Mutating a helical minibinder against an ASCH domain protein

An isoleucine in a loop of the target stood out in this site, because the starting binder met it from two helices, with both side chains and backbone. The target was an ASCH domain-containing protein from Micrococcaceae, possibly just one domain of it, and the binder was a 94-residue minibinder. All structures here were modeled, so every effect on binding is a prediction and none a measurement.

Target sequence: MKALTVRQPWAWAIISGAKTVENRTRRTHHRGRIAIHVAKRPDPDAIWDQEAIPANFGNVIGTVEIVGCHHADDCARHLTRKEGPYTEHCSPFANPDAWHWELAGARPVTPFPATGKLGLWQIDMEETPS

Starting binder sequence: MTDKEVQKAFDEFAEEQKKVLMKFFRENREKIRKMSDEEFERVRDELIRKVNEKFREFLEKYKDQITPRQRKKVENQHRRKFQFLHLIPEAYAQ

Computed backbone of the complex, before any changes:
Amino acid sequence: MKALTVRQPWAWAIISGAKTVENRTRRTHHRGRIAIHVAKRPDPDAIWDQEAIPANFGNVIGTVEIVGCHHADDCARHLTRKEGPYTEHCSPFANPDAWHWELAGARPVTPFPATGKLGLWQIDMEETPS
Amino acid sequence: MTDKEVQKAFDEFAEEQKKVLMKFFRENREKIRKMSDEEFERVRDELIRKVNEKFREFLEKYKDQITPRQRKKVENQHRRKFQFLHLIPEAYAQ
């Protein structure tokens, strides 16, 4: 199974189902279920309540399906529900100047440790049919 | 203003907002856990509105001292730093 390393609080946000877009500098052509691995260090630029969200640093915490990918400049094609004054983006979690990896069907797992790598990396897990 | 001066001004602004938000969560965490989803969404939306209002005041304060590029940079930083507020229902639901 492929895995993606994500910094807190965003790894938790994905597995909770709240965050259905992941921001990356590169597009992906990968589709299907991936594991979400929590980075050892949290996002230093994010403000968040660390007592409300389990840390799980260095652990796989769930799986999610990559169902699409588009650039932030193309979010207008996805915006029937997005009419904010600041941005024409597909999600409140979507960033400008990024590729938006579209995520669905998040599922938690019992957390277990793994060593993360950059980008999509191979982890020894049984792939679950989407 | 230089890029360093703009960054310092924004960092001080963001740190003050962080202190206000963390105090609010610390003092109200148990009350928040007992709210209905609808009540909590109203709290979240009010916090977002207040943070954005304070950021507009920050931008107004510096409007004649920063370039469009510098303004865009701090706007992107502000958006990213406070994206957590959109997790409030999920973070406190259980």

That isoleucine, Ile47, shared its loop with the target's Trp48, Asp49 and Glu51, which faced the binder's first helix. The binder's third helix reached this loop too, along with a hydrophobic patch formed by the target's Trp10, Trp12, Ala13 and Phe93. Each step made one mutation in the template, the best design up to that point, and was judged against it.

The first step, Gln65→Lys, was computed to be strongly favorable. Position 65 lay in a binder loop, and neither residue made steady contact with the target. Elsewhere, the binder's Arg33 gained a hydrogen bond to the backbone of the target's Glu51, its Phe84 traded the target's Ile47 for Pro9, and its Ala91 left the target's Ile53. These distant shifts did not clearly explain so large a gain. The mutant became the template.

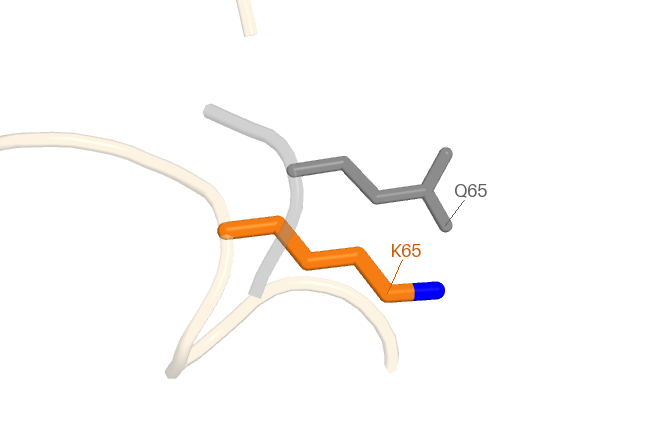
Gln65→Lys, with the old side chain gray and the new one orange; target residues, blue in these close-ups, were too distant to draw. Throughout, dashed lines are the polar contacts of just the one model drawn; the description keeps to bonds found in a majority of the models.

With Arg79→Thr, in the third helix, computed binding went down sharply. The arginine had rested against the target's Tyr86 and hydrogen-bonded to the backbone of its Thr87, whereas threonine made no lasting contact. A short side chain probably could not span the gap to this target loop. Arg79 stayed.

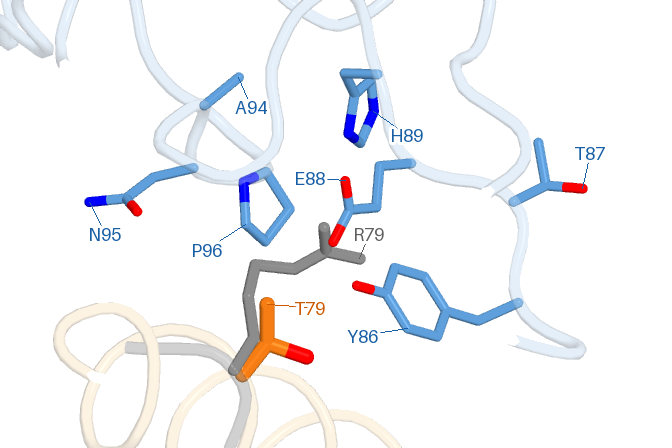
Arg79→Thr beside the target's Tyr86, Thr87, Glu88 and Asn95.

Phe82→Trp was expected to give a much weaker binder. Both rings lay against the target's Ile47 from the third helix, but with tryptophan the binder's Phe25, Arg29 and Arg33 lost contacts with the target's Asp49 and Glu51. The larger ring may have shifted how the first helix met that loop. The template kept phenylalanine.

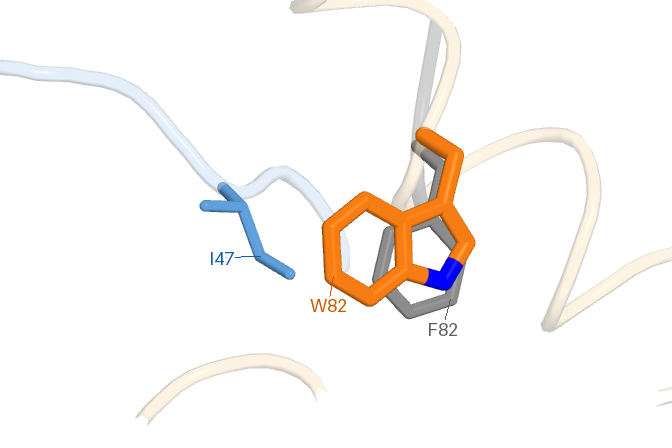
Phe82→Trp next to the target's Ile47.

The neighboring mutation, Gln83→Arg, was predicted to be highly deleterious. Glutamine had nestled against the target's Trp10 and Phe93, with hydrogen bonds to Asn95 and the backbone of Pro92. Arginine preserved all of this and added a bond to the backbone of Ala94, so the local contacts did not explain the loss. A longer, charged group may have been costly among aromatic rings, and the binder's Phe25, Arg33 and Asn76 also lost contacts. Gln83 remained.

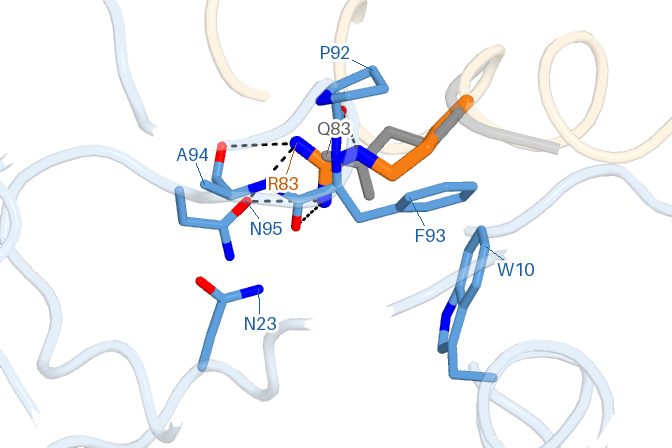
Gln83→Arg among the target's Trp10, Pro92, Phe93, Ala94 and Asn95.

After Ile32→Leu, computed binding went up. Neither residue at this first-helix position touched the target steadily, and the other contacts were unchanged, so the interface offered no explanation. Leucine generally suits a helix better than isoleucine, which branches close to the backbone, and it may have steadied the binder itself. Leu32 joined Lys65 in the template.

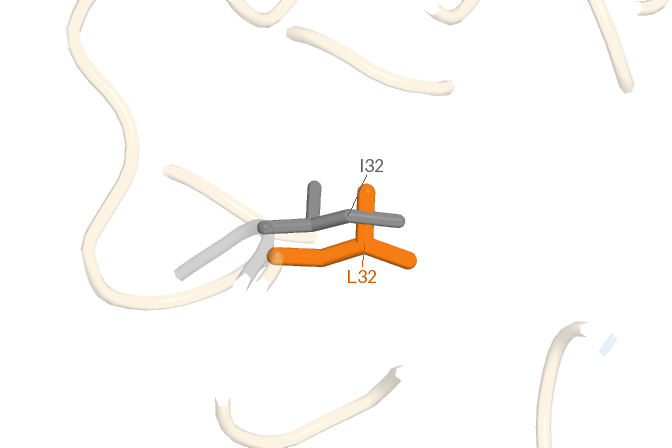
Ile32→Leu, with no target residue near enough to show.

Phe25→Leu, also in the first helix, was computed to be very unfavorable. The phenyl ring had leaned on the target's Asp49, which leucine only grazed. The binder's Arg33 and Phe84 also lost their contacts with the target's Glu51 and Pro9. Leucine was still hydrophobic, so the missing property was probably the reach and flat face of the ring. The mutation was dropped.

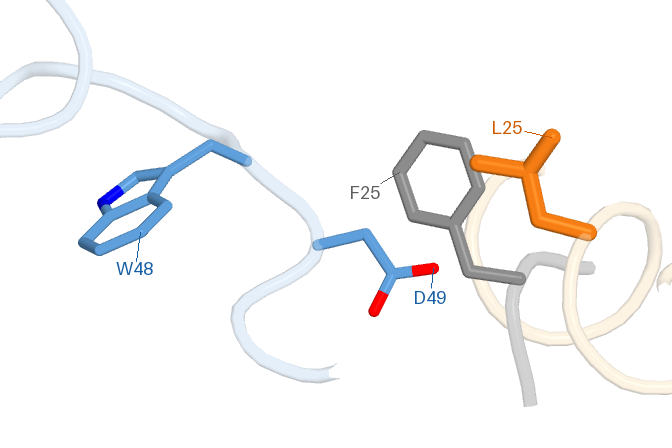
Phe25→Leu facing the target's Trp48 and Asp49.

Arg33→Trp was predicted to be deleterious. Arginine had reached from the first helix to hydrogen-bond with the backbone of the target's Glu51, while tryptophan found no steady partner. This mutation both removed a bond and put a bulky ring near a polar stretch of the target, so it could not show which mattered. The template was unchanged.

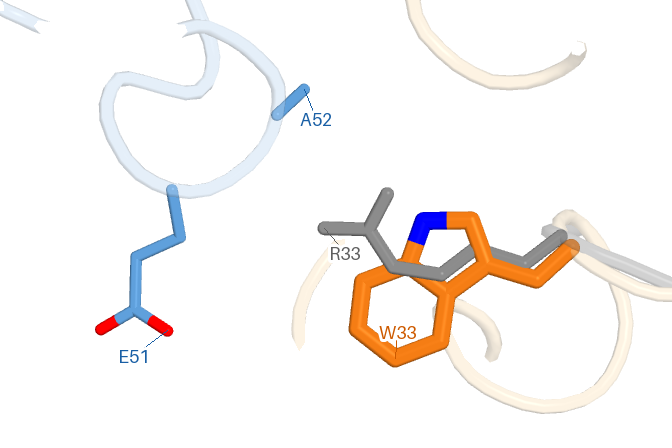
Arg33→Trp near the target's Glu51 and Ala52.

At the same position, Arg33→Thr was predicted to be neutral. Threonine also gave up the bond to the target's Glu51, although the binder's Arg29 now formed a salt bridge with that glutamate. The Arg33 bond therefore looked dispensable or replaceable, and tryptophan's penalty may have come from its bulk or the lack of such compensation. With no gain, arginine stayed.

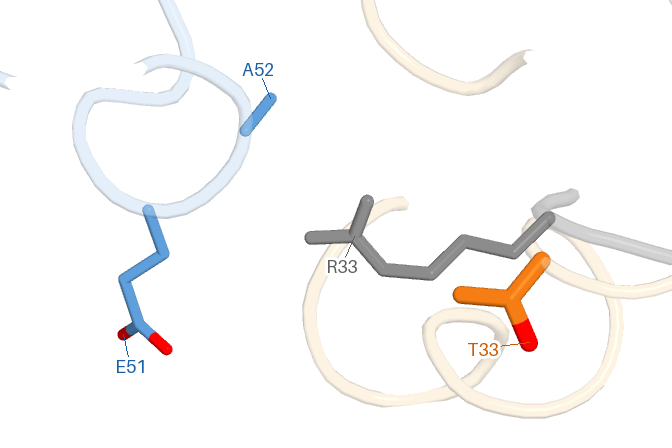
Arg33→Thr near the target's Glu51 and Ala52.

Lys81→Met left computed binding about where it was. In the third helix, lysine had lain along the target's Ile47, shared a backbone-to-backbone hydrogen bond with it, and bonded to the backbone of Asp45. Methionine kept both Ile47 interactions and lost the one with Asp45. Its similarly long, unbranched chain apparently served as well without a charge. Lys81 was retained.

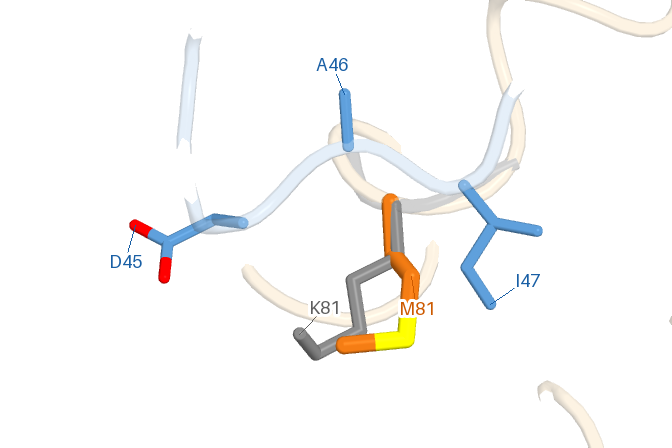
Lys81→Met alongside the target's Asp45, Ala46 and Ile47.

For Phe84→Leu, computed binding fell steeply. The ring had projected from the third helix against the target's Pro9, Trp48 and Asp49. Leucine still met Pro9 and Trp48 but exchanged Asp49 for Ile53, and several other binder contacts rearranged. An aromatic face stacks well with proline and tryptophan, and a smaller aliphatic group probably filled this space less well. Phenylalanine stayed.

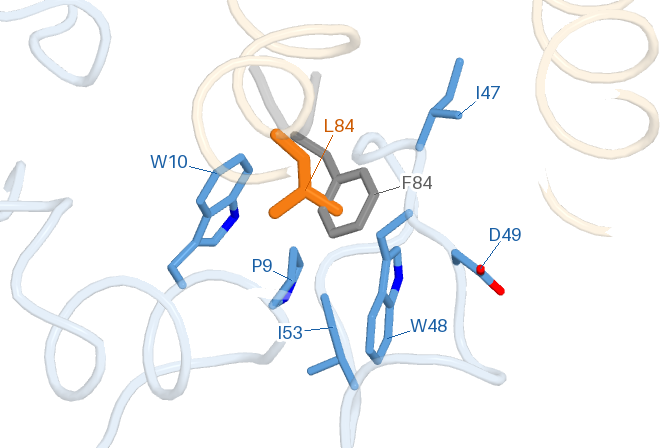
Phe84→Leu among the target's Pro9, Trp48, Asp49 and Ile53.

Arg80→Tyr was computed to be neither favorable nor unfavorable. From the third helix, arginine had touched only the target's Asn95. Tyrosine kept that contact, spread onto Trp10, Asp43 and Asp45, and hydrogen-bonded to Trp10 and Asp43. The richer network brought no predicted gain, perhaps because burying polar groups costs about as much as their new bonds repay. It was not carried forward.

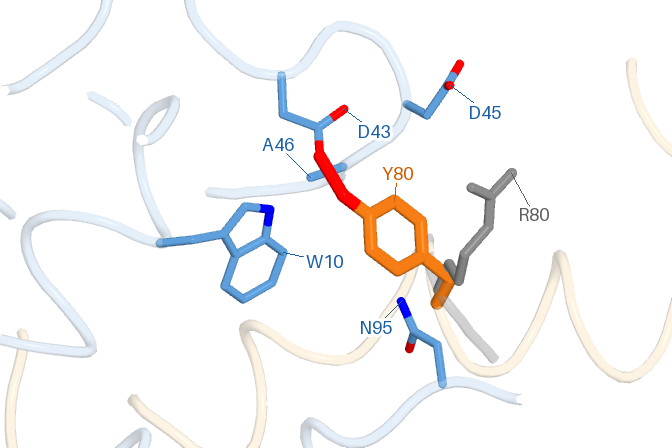
Arg80→Tyr with the target's Trp10, Asp43, Asp45 and Asn95.

The Glu90→Asp mutant was expected to bind about as well as the template. Late in the third helix, glutamate had lain against the target's Trp12 and Ala18, and the shorter aspartate reached only Trp12. The Ala18 contact thus seemed to matter little when the negative charge was preserved. Glu90 stayed.

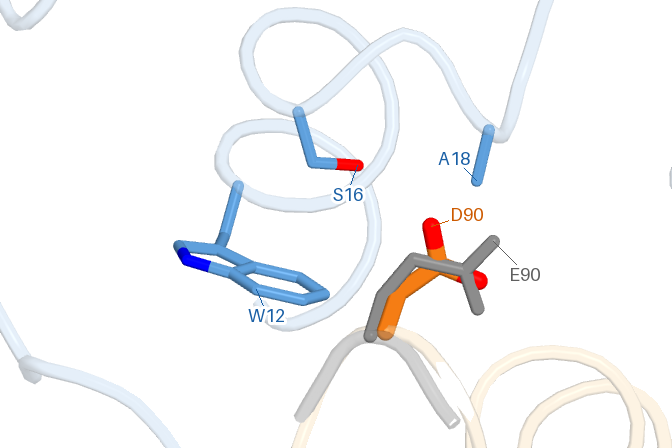
Glu90→Asp beside the target's Trp12, Ser16 and Ala18.

Lys81→Ser was computed to be strongly unfavorable. Serine maintained the hydrogen bonds to the backbones of the target's Asp45 and Ile47, but no longer covered the Ile47 side chain. Methionine had kept that cover and lost the Asp45 bond at no predicted cost. Together, the two variants suggested that the nonpolar stem of lysine mattered more than its charged tip. The template kept Lys81.

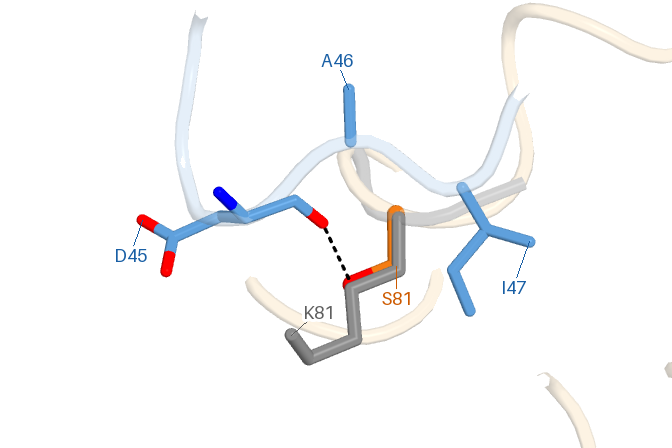
Lys81→Ser alongside the target's Asp45, Ala46 and Ile47.

Leu87→Ile was expected to make a weaker binder. Leucine had reached from the third helix into the patch formed by the target's Trp12, Ala13 and Phe93. Isoleucine touched all of these and Ala18 too, while the binder's Arg79 lost a bond to the backbone of the target's Ser91. The two residues are the same size, so the earlier branch of isoleucine may have suited the helix or the patch less well. Leucine remained.

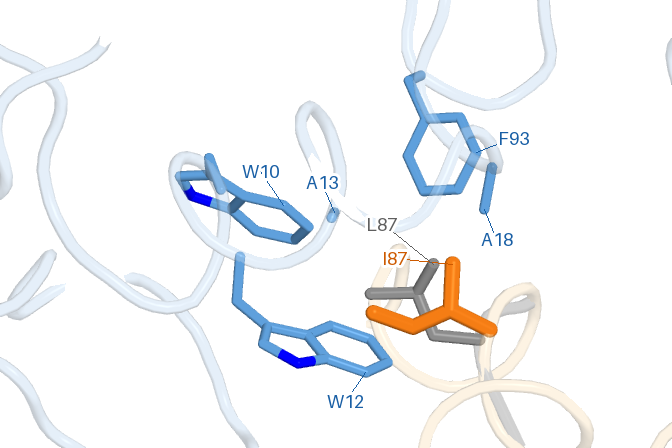
Leu87→Ile against the target's Trp12, Ala13, Ala18 and Phe93.

Tyr92→Arg was predicted to be severely deleterious. At the end of the third helix, tyrosine had hydrogen-bonded to the target's Asp49 and rested on both Asp49 and Ala52. Arginine might have paired with the aspartate, yet it made no steady contact at all. A rigid ring probably held its hydroxyl in place in a way that a flexible charged chain could not imitate. Tyr92 stayed.

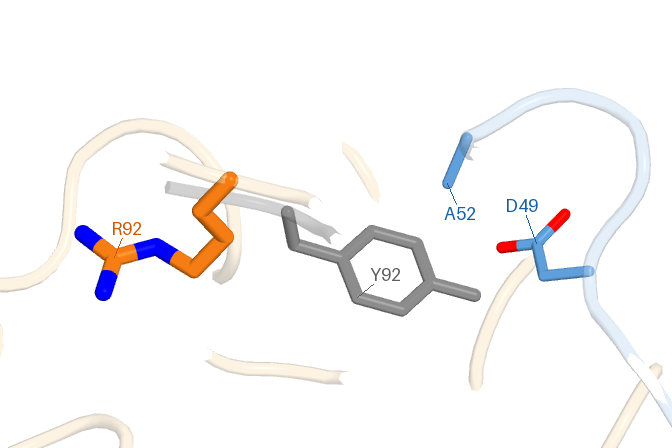
Tyr92→Arg near the target's Asp49 and Ala52.

With Glu90→Lys, computed binding went down. Lysine kept glutamate's contacts with the target's Trp12 and Ala18 and added a hydrogen bond to the backbone of Ser16, so lost contacts were not the explanation. Since aspartate had been tolerated, the reversal of charge was a plausible cause. The mutation was set aside.

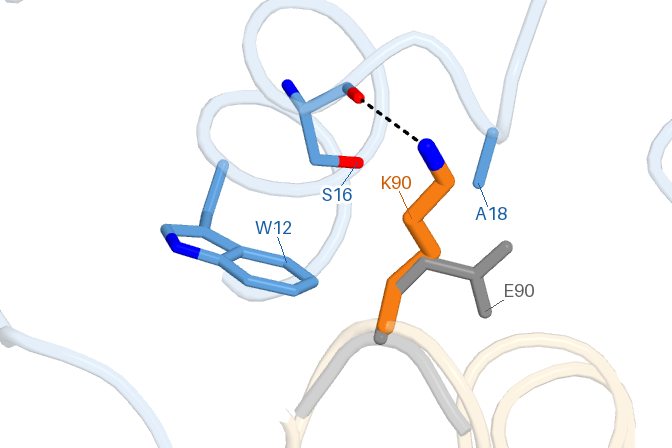
Glu90→Lys beside the target's Trp12, Ser16 and Ala18.

Phe84→Tyr was predicted to be neutral. Tyrosine met the same target residues as phenylalanine, namely Pro9, Trp48 and Asp49, and its hydroxyl added no bond. Set beside the leucine result, this suggested that the aromatic ring was what the position needed. The template kept phenylalanine.

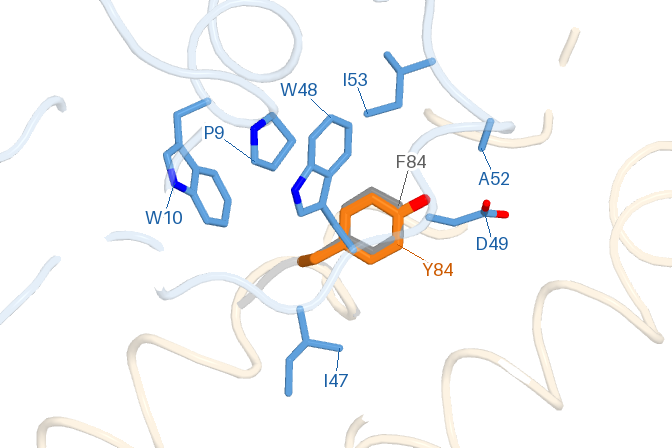
Phe84→Tyr among the target's Pro9, Trp48 and Asp49.

Phe40→Arg, in the second helix, was expected to give a stronger binder. Neither residue had lasting contact with the target, but the binder's Phe25 gained contact with the target's Trp48, and its Arg79 formed a salt bridge with the target's Glu88. The effect was presumably indirect, through a small change in fit or added positive charge toward an acidic site. Arg40 entered the template.

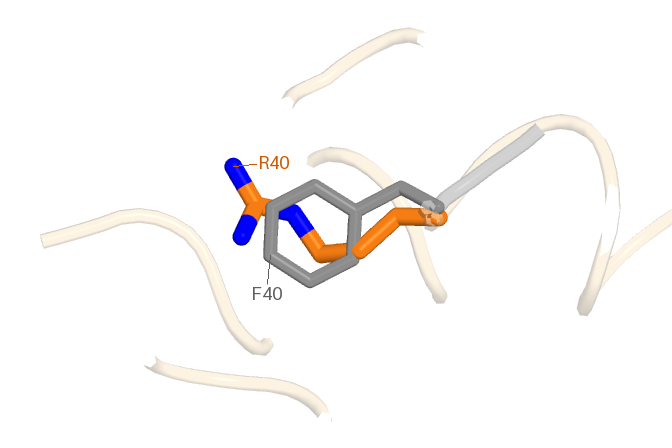
Phe40→Arg, with no target residue close enough to draw.

Lys65→Gln, which undid the first mutation, left computed binding essentially unchanged. Again, neither residue in this binder loop contacted the target steadily. The large early benefit of lysine may therefore have depended on the rest of the sequence, or partly reflected variability in the predictions. Lys65 stayed in the template.

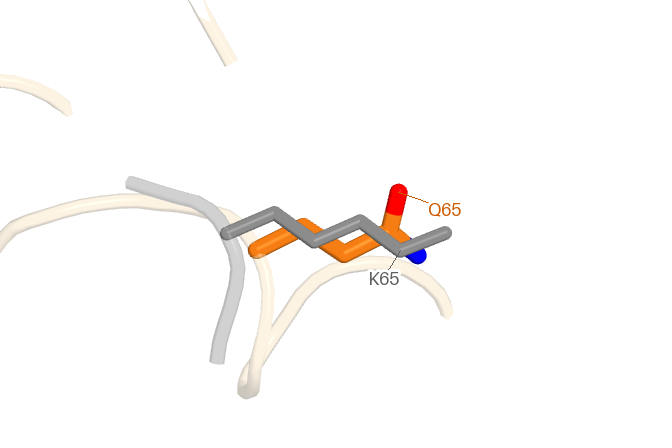
Lys65→Gln, with no target residue in range.

The best design overall carried Ile32→Leu, Phe40→Arg and Gln65→Lys. It was expected to be a much stronger binder than the starting design, and its interface was modeled with confidence.

Final binder sequence: MTDKEVQKAFDEFAEEQKKVLMKFFRENREKLRKMSDEERERVRDELIRKVNEKFREFLEKYKDKITPRQRKKVENQHRRKFQFLHLIPEAYAQ

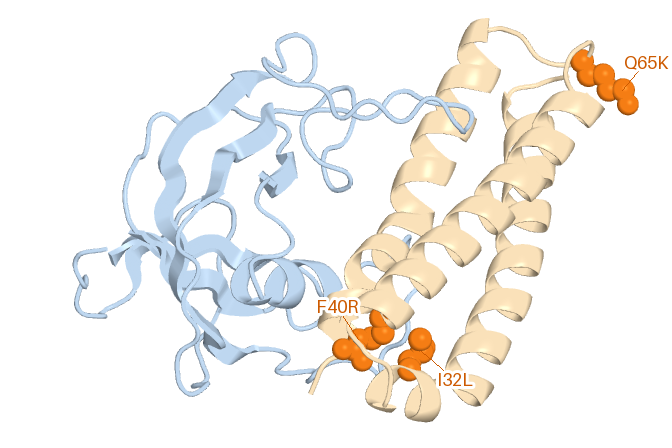
The final complex, with the target pale blue, the binder pale orange and the side chains that differ from the start as orange spheres.

The predictions favored a binder whose third helix carried most of the interface, supported by the first. Around the target's Ile47, they favored a long side chain with a nonpolar stem at binder position 81, either lysine or methionine, and phenylalanine over tryptophan at 82. Along the target's Trp48 and Asp49, they favored aromatic rings: the binder's Phe25, phenylalanine or tyrosine at 84, and Tyr92. At the patch around the target's Phe93, they preferred the binder's Gln83 and Leu87, with an acidic residue at 90. The binder's Arg79 appeared to supply the reach needed for the target loop around Tyr86 and Glu88.

The changes to avoid, by these predictions, were shortening binder positions 79 or 81, replacing the rings at 25 or 84 with leucine, placing tryptophan at 33 or 82 or isoleucine at 87, and introducing positive charge at 83, 90 or 92. Position 80 tolerated tyrosine and position 33 threonine, but extra contacts alone did not raise computed binding. Every predicted gain came from a position without steady target contact, so the predictions favored preserving the contact residues while tuning the scaffold behind them.